# Fitting a helical minibinder to a loop-rich surface

Protein loops pose a mixed chemical problem. They can expose greasy side chains that favor burial right beside backbone groups and charges that need water or a polar partner, and a binder has to accommodate both. The site considered here is made largely of loops and belongs to a bacterial NADH:ubiquinone oxidoreductase 30kDa subunit domain-containing protein.

The target sequence, which may be a single domain of that protein: MNRDELAKYLLDKFPDTLELLETGKAEPFFLLKKPDGLVEFCRAIRDDVELRMDYLCQMCGVDTGENFEVVYSVASVKKRYRFDFKFPLPYNKAEIDSVQTVWAGANWFERETWELYGINVRNHGNLTRFLLPDNWDQGFPMRKDWDAPDFKRLPEV

The starting minibinder, 72 residues long: SSLEALRRAYGNPDLTEEAAARAVREIDPEDVIEQEEYGRAFLHVLVRAARADPDSFRLLRRFLRRYKRLYQ

In silico complex, binder last:
């Protein structure tokens, strides 16, 4: 399937779940309208014989200033399909289900997302720091409201 | 120099993500990581840059691993 045929197939297959976003980008980009069904959706696109989305290329958080978003980029290695999807998370309920049972490669992206944004990942099993220093006590640095700690100005050169 | 660029960026209370990304391109991480305070200041600038710039996000990951090794 080409890009437009892939987008139509996804909308036809998941009509109550996906909304196509008008981005002008090469890959189709969707809003996932039912984020509580994230794992079920991810499994469905992995196991669909026409899709075979067997590779998680990237996962990341975004802080929009009004809510978080979580963005996934997925691919079929054999069929050479790619598409992205995202969904919003309210700041006061910033949590997602782990998709490790669908793609094992999600583990490290999910840890990074938690460490940098503080988005909780249910059923992850190992949410520990690996990027920031072990004694980090300055919160979640990728949040828009993150304030740098006060410290002395650097010495004059 | 890297230290002059770091001082301008870190000392700017209104630092935008785009300005942070420009500043990061002027800073050699090797010049700032030798002292913990400079490395930490650079980390704050680099985090802001990483929100707007994929190259800065890749550098953030590498810099954090080295910073942690040196100062843990």

All structures and binding outcomes below come from prediction, and none has been measured. The model finds no convincing way to dock the starting design. Each round makes one mutation in the incumbent, meaning the best binder so far, and is judged against it.

## Round 1: His44Tyr

With His44Tyr, in the binder's fourth helix, predicted binding is improved. The histidine version has no dependable contacts to compare, but the tyrosine settles against target Trp146 and Phe151. Its larger ring probably gives these aromatic residues enough surface to hold the helix in a defined position. The Tyr44 design becomes the incumbent.

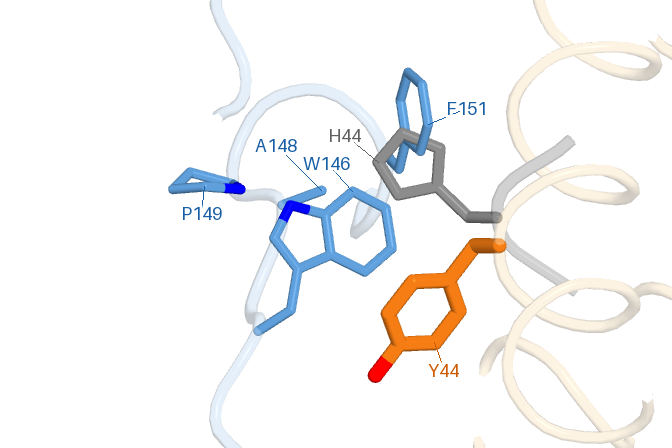
His44Tyr near target Trp146 and Phe151, with the old side chain in gray, the new one in orange and target residues in blue. The close-ups each come from a single predicted structure, whose polar contacts are dashed; the text counts only contacts that most of the models share.

## Round 2: Arg61Tyr

Arg61Tyr, in helix 5, is predicted to be severely damaging. The arginine forms a salt bridge with target Glu112, whereas the tyrosine variant cannot be placed reliably. A rigid, bulky ring is probably a poor substitute for a flexible polar chain beside that carboxylate. The binder keeps Arg61.

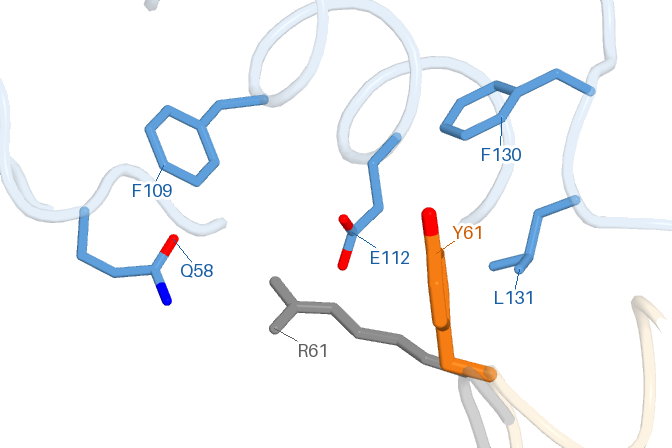
Arg61Tyr with target Gln58, Phe109 and Glu112.

## Round 3: Val47Phe

Val47Phe makes the modelled interaction much stronger. From helix 4, valine already touches target Pro141, Met142 and Trp146. Phenylalanine keeps those neighbors and also reaches Leu132 and Trp136, which suggests that it fills a hydrophobic pocket that valine leaves partly empty. Phe47 joins Tyr44 in the incumbent.

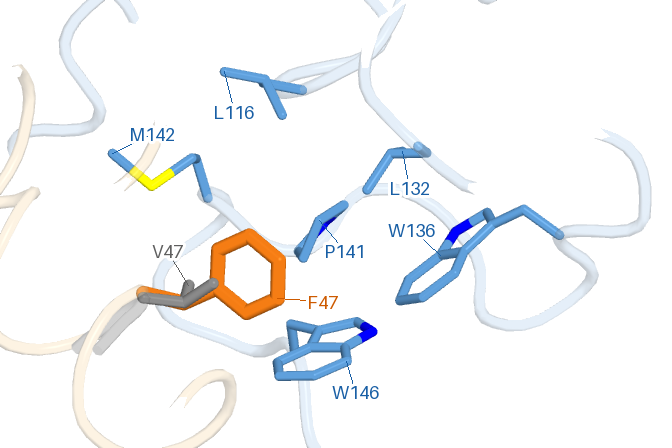
Val47Phe among target Leu132, Trp136, Pro141, Met142 and Trp146.

## Round 4: Phe47Ile

After Phe47Ile, the design is far less likely to bind, by the model. Isoleucine retains target Pro141 and Trp146 but gives up Leu132, Trp136 and Met142, and binder Arg61 loses a hydrogen bond to target Gln58. Hydrophobicity alone seems insufficient, since a short, branched chain lacks the ring's reach. Phe47 stays.

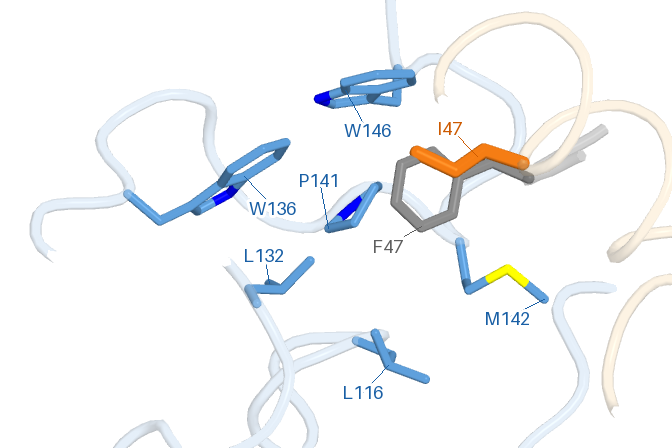
Phe47Ile with target Leu132, Trp136, Pro141, Met142 and Trp146.

## Round 5: Gln72Ile

The predicted effect of Gln72Ile, at the binder's C-terminus, is strongly negative. Glutamine lies against target Pro133 and hydrogen bonds to the backbone of Asp134. With isoleucine, no trustworthy complex emerges. A greasy, branched residue may be ill suited to this polar edge, and the incumbent keeps Gln72.

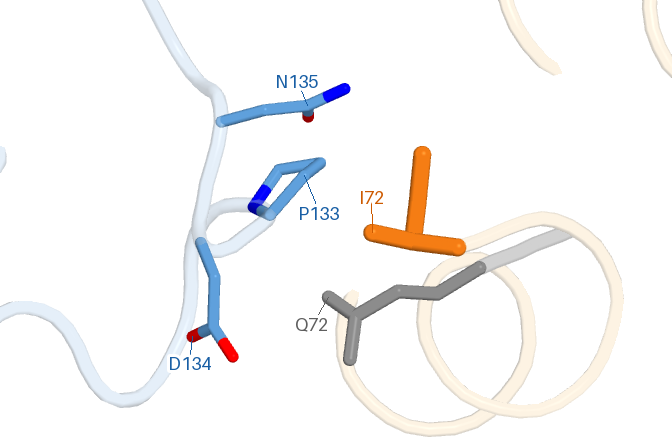
Gln72Ile beside target Pro133, Asp134 and Asn135.

## Round 6: Leu64Tyr

Leu64Tyr sharply reduces predicted binding. The leucine, on helix 5, nestles against target Leu131 and Leu132, and replacing it leaves the model unsure where the binder sits. This aliphatic contact may have no room for a longer ring, or no partner for its hydroxyl. Leu64 is retained.

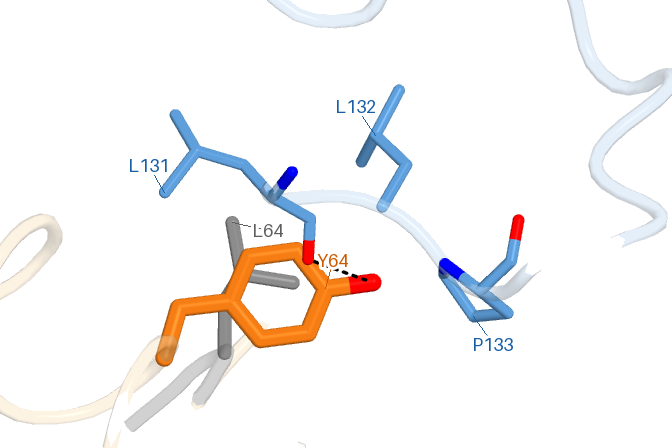
Leu64Tyr next to target Leu131, Leu132 and Pro133.

## Round 7: Tyr38Phe

Tyr38Phe, in helix 4, is predicted to be tolerated, with no real gain or loss. Either ring rests against target Leu154 and Pro155, so the hydroxyl appears to add little to this nonpolar contact. The incumbent continues with Tyr38.

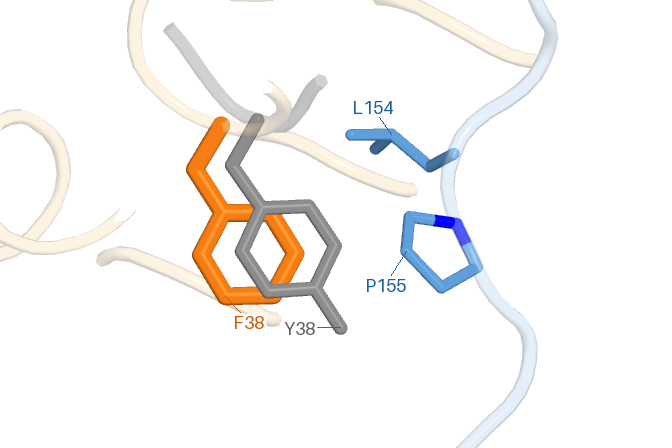
Tyr38Phe alongside target Leu154 and Pro155.

## Round 8: Phe57Leu

The modelled interaction gets weaker with Phe57Leu. The phenylalanine on helix 5 spans target Glu112, Leu116 and Met142, while leucine only grazes Met142. The hydrogen bond from binder Arg61 to target Gln58 also disappears. Leucine is probably too small to cover the patch, and Phe57 remains.

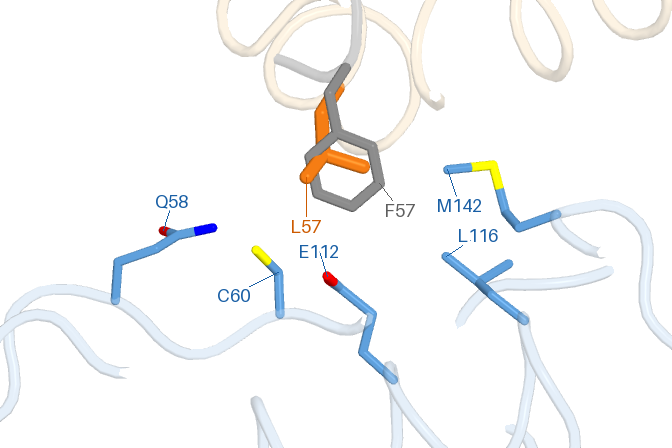
Phe57Leu with target Gln58, Glu112, Leu116 and Met142.

## Round 9: Ala41Val

Ala41Val leaves predicted binding essentially unchanged. Both residues touch target Leu154 from helix 4, although binder Arg7 loses its own contact with that leucine in the variant. The added bulk seems to fit without finding a new partner. Ala41 is kept.

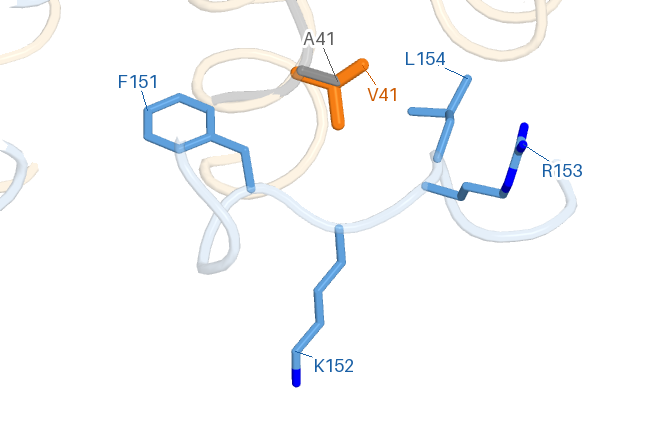
Ala41Val near target Phe151, Lys152, Arg153 and Leu154.

## Round 10: Arg51Phe

By the model, Arg51Phe makes binding much less likely. This helix 4 arginine hydrogen bonds to the backbone of target Pro141 and Arg143 and leans against Met142. The phenylalanine variant has no well-defined placement. A phenyl ring cannot donate hydrogen bonds to the loop's carbonyls, which plausibly explains the loss. Arg51 stays.

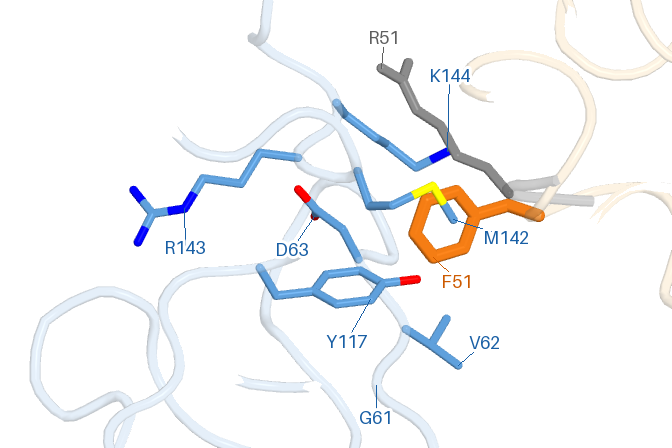
Arg51Phe, laid onto the earlier design's pose, near target Met142, Arg143 and Lys144.

## Round 11: Arg61Gln

The predicted effect of Arg61Gln is neutral. Arginine's salt bridge to target Glu112 and hydrogen bond to Gln58 give way to a hydrogen bond from glutamine to Glu112. Taken with round 2, this suggests that a flexible polar partner for the glutamate is enough, and that neither the charge nor the Gln58 bond is essential. The incumbent retains Arg61.

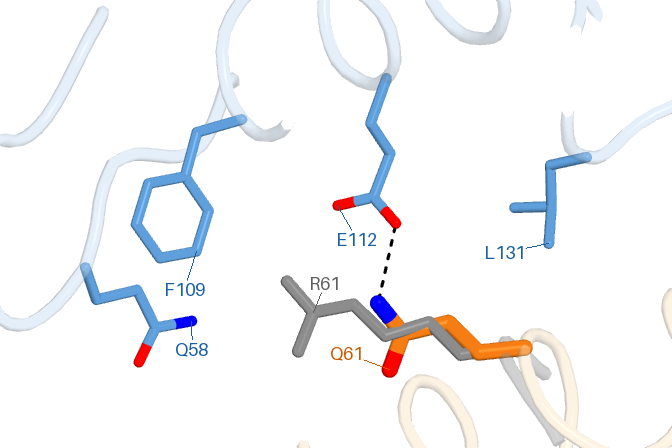
Arg61Gln beside target Gln58 and Glu112.

## Round 12: Glu17Trp

Glu17Trp, in helix 2, is predicted to be highly damaging. The glutamate forms a salt bridge with target Lys144, and with tryptophan the model no longer settles on a complex. Losing the charge pair, adding a bulky indole, or both could be responsible. Glu17 is kept.

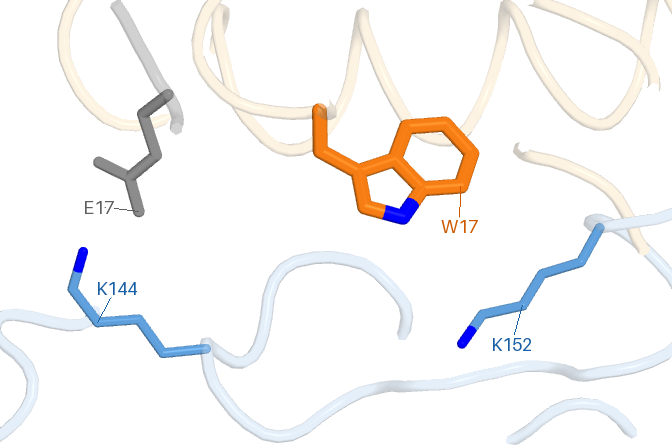
Glu17Trp, superimposed on the earlier design's pose, with target Lys144 and Lys152.

## Round 13: Gln72Ser

With Gln72Ser, the modelled interaction holds about steady. Serine merely brushes target Pro133 and Asp134, lacking glutamine's hydrogen bond to the Asp134 backbone. That bond therefore looks dispensable, and the penalty in round 5 more likely comes from isoleucine's own shape or greasiness. Gln72 remains in the incumbent.

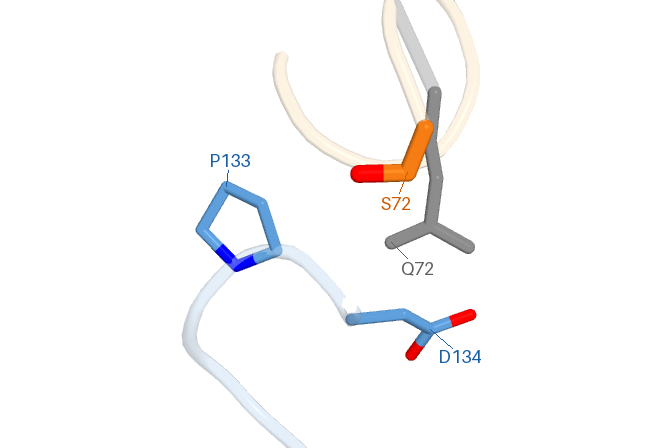
Gln72Ser next to target Pro133 and Asp134.

## Round 14: Phe47Met

Predicted binding is greatly reduced by Phe47Met. Methionine reaches target Trp136, Pro141 and Trp146 but misses Leu132 and Met142. Elsewhere, binder Arg48 gains a salt bridge to target Asp147 and binder Leu64 meets target Pro133, while binder Arg61 releases target Gln58.

The gains do not compensate. Valine, isoleucine and methionine all fail to reach target Leu132, so the pocket appears to favor a broad, rigid ring. Phe47 stays.

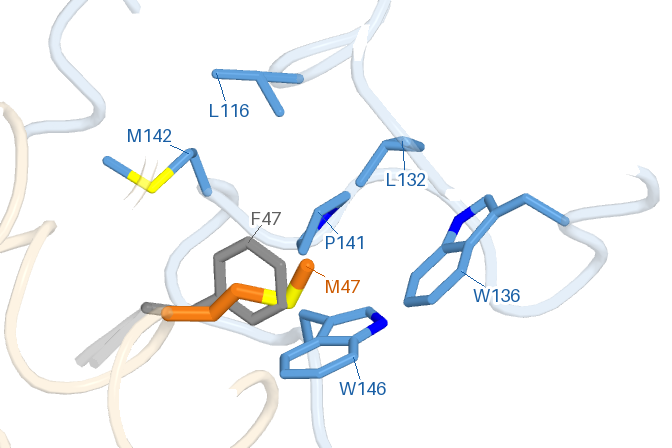
Phe47Met among target Leu132, Trp136, Pro141, Met142 and Trp146.

## Round 15: Arg7Trp

Arg7Trp, in helix 1, leaves the design about as likely to bind, by the model. Arginine touches target Leu154, whereas tryptophan finds no lasting partner. Binder Leu6 also loses target Leu154, and binder Glu37 and Tyr38 lose target Pro155. These contacts near the target's C-terminus seem to carry little weight. Arg7 is retained.

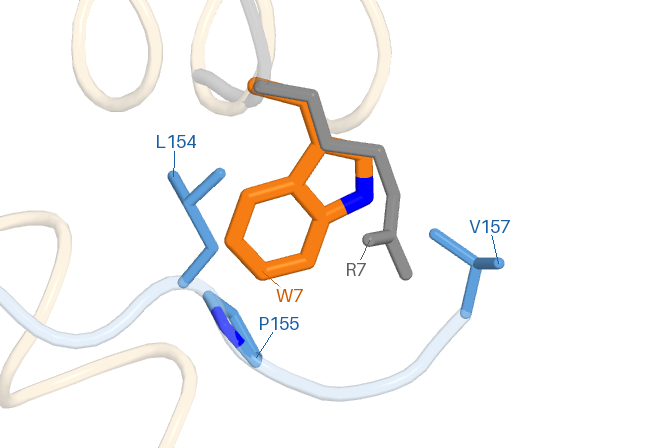
Arg7Trp with target Leu154, Pro155 and Val157.

## Round 16: Tyr10Ile

Tyr10Ile, also in helix 1, is predicted to be strongly advantageous. Tyrosine lies along target Phe151, Lys152, Arg153 and Leu154 and hydrogen bonds to the Lys152 backbone. Isoleucine touches only Lys152 and Leu154, and binder Leu6 loses its contact with that leucine, so the local contacts do not explain the gain.

The new interactions are on helix 4. Binder Ala41 makes a backbone-to-backbone hydrogen bond with target Phe151, while target Asp147 gains a hydrogen bond from binder Tyr44 and a salt bridge from binder Arg48. The smaller side chain may let this stretch of the target seat better against the helix. Ile10 is carried forward.

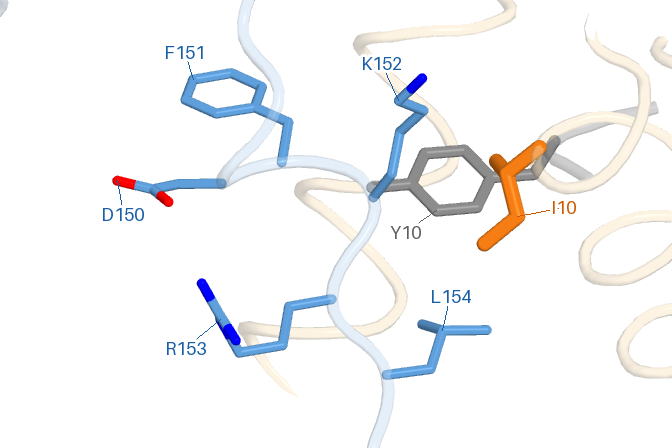
Tyr10Ile beside target Phe151, Lys152, Arg153 and Leu154.

## Round 17: Gln72Ile

Gln72Ile, now made in the Ile10 incumbent, gives a much weaker modelled interaction. Here glutamine contacts target Pro133 and Asp134, hydrogen bonding to both the backbone and side chain of the aspartate. Isoleucine keeps only Pro133.

The changes spread widely. Binder Arg40 gains a hydrogen bond to the backbone of target Asp150, and binder Arg61 and Lys68 pick up target Leu131. However, binder Ile10, Phe47 and Arg48 lose target Leu154, Met142 and Asp147, respectively. A nonpolar terminus may shift how the whole binder sits. Gln72 stays.

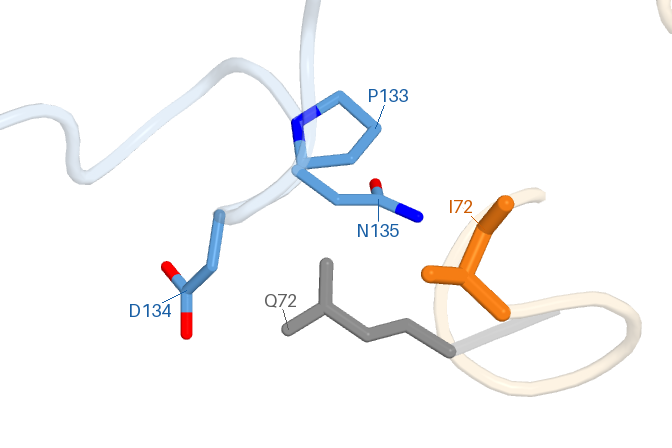
Gln72Ile near target Pro133, Asp134 and Asn135.

## Round 18: Tyr38Phe

Repeating Tyr38Phe in the Ile10 incumbent leaves predicted binding about the same. Both rings again lie against target Leu154 and Pro155, supporting the idea that the hydroxyl is optional. Tyr38 is kept.

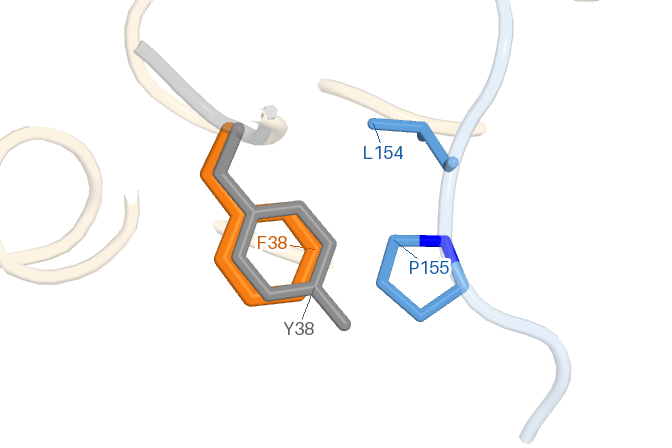
Tyr38Phe with target Leu154 and Pro155.

## The resulting design

The best design overall comes from round 16 and combines Tyr10Ile, His44Tyr and Val47Phe. By the model, it is far more likely to bind than the starting design, and its interface is predicted with confidence.

Its sequence: SSLEALRRAIGNPDLTEEAAARAVREIDPEDVIEQEEYGRAFLYVLFRAARADPDSFRLLRRFLRRYKRLYQ

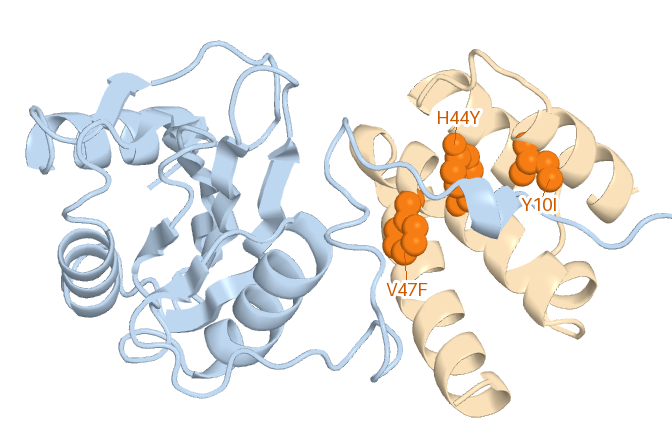
The whole final complex, with the target in pale blue, the binder in pale orange and side chains that differ from the start as orange spheres.

## What this target wants from a binder

The predictions favor a hydrophobic center on binder helices 4 and 5, with closely matched shapes. Binder position 47 does best with phenylalanine, which spans the target pocket from Leu132 and Trp136 to Met142 and Trp146. Binder Tyr44 covers target Trp146 and Phe151, binder Phe57 reaches target Leu116 and Met142, and binder Leu64 suits target Leu131 and Leu132.

Around that center, the predictions favor polar partners: binder Arg51 for the target backbone at Pro141 and Arg143, binder Glu17 for target Lys144, and arginine or glutamine at binder position 61 for target Glu112. The binder's C-terminus accepts glutamine or serine. At its position 10, isoleucine is preferred to tyrosine, possibly because it lets helix 4 engage target Asp147 and Phe151. Binder positions 7, 38 and 41 tolerate the replacements tried without benefiting from them.

The changes to avoid in the binder, according to the model, are nonaromatic replacements at 47 or 57, tyrosine at 61 or 64, isoleucine at 72, and bulky aromatic rings in place of the charged side chains at 17 and 51.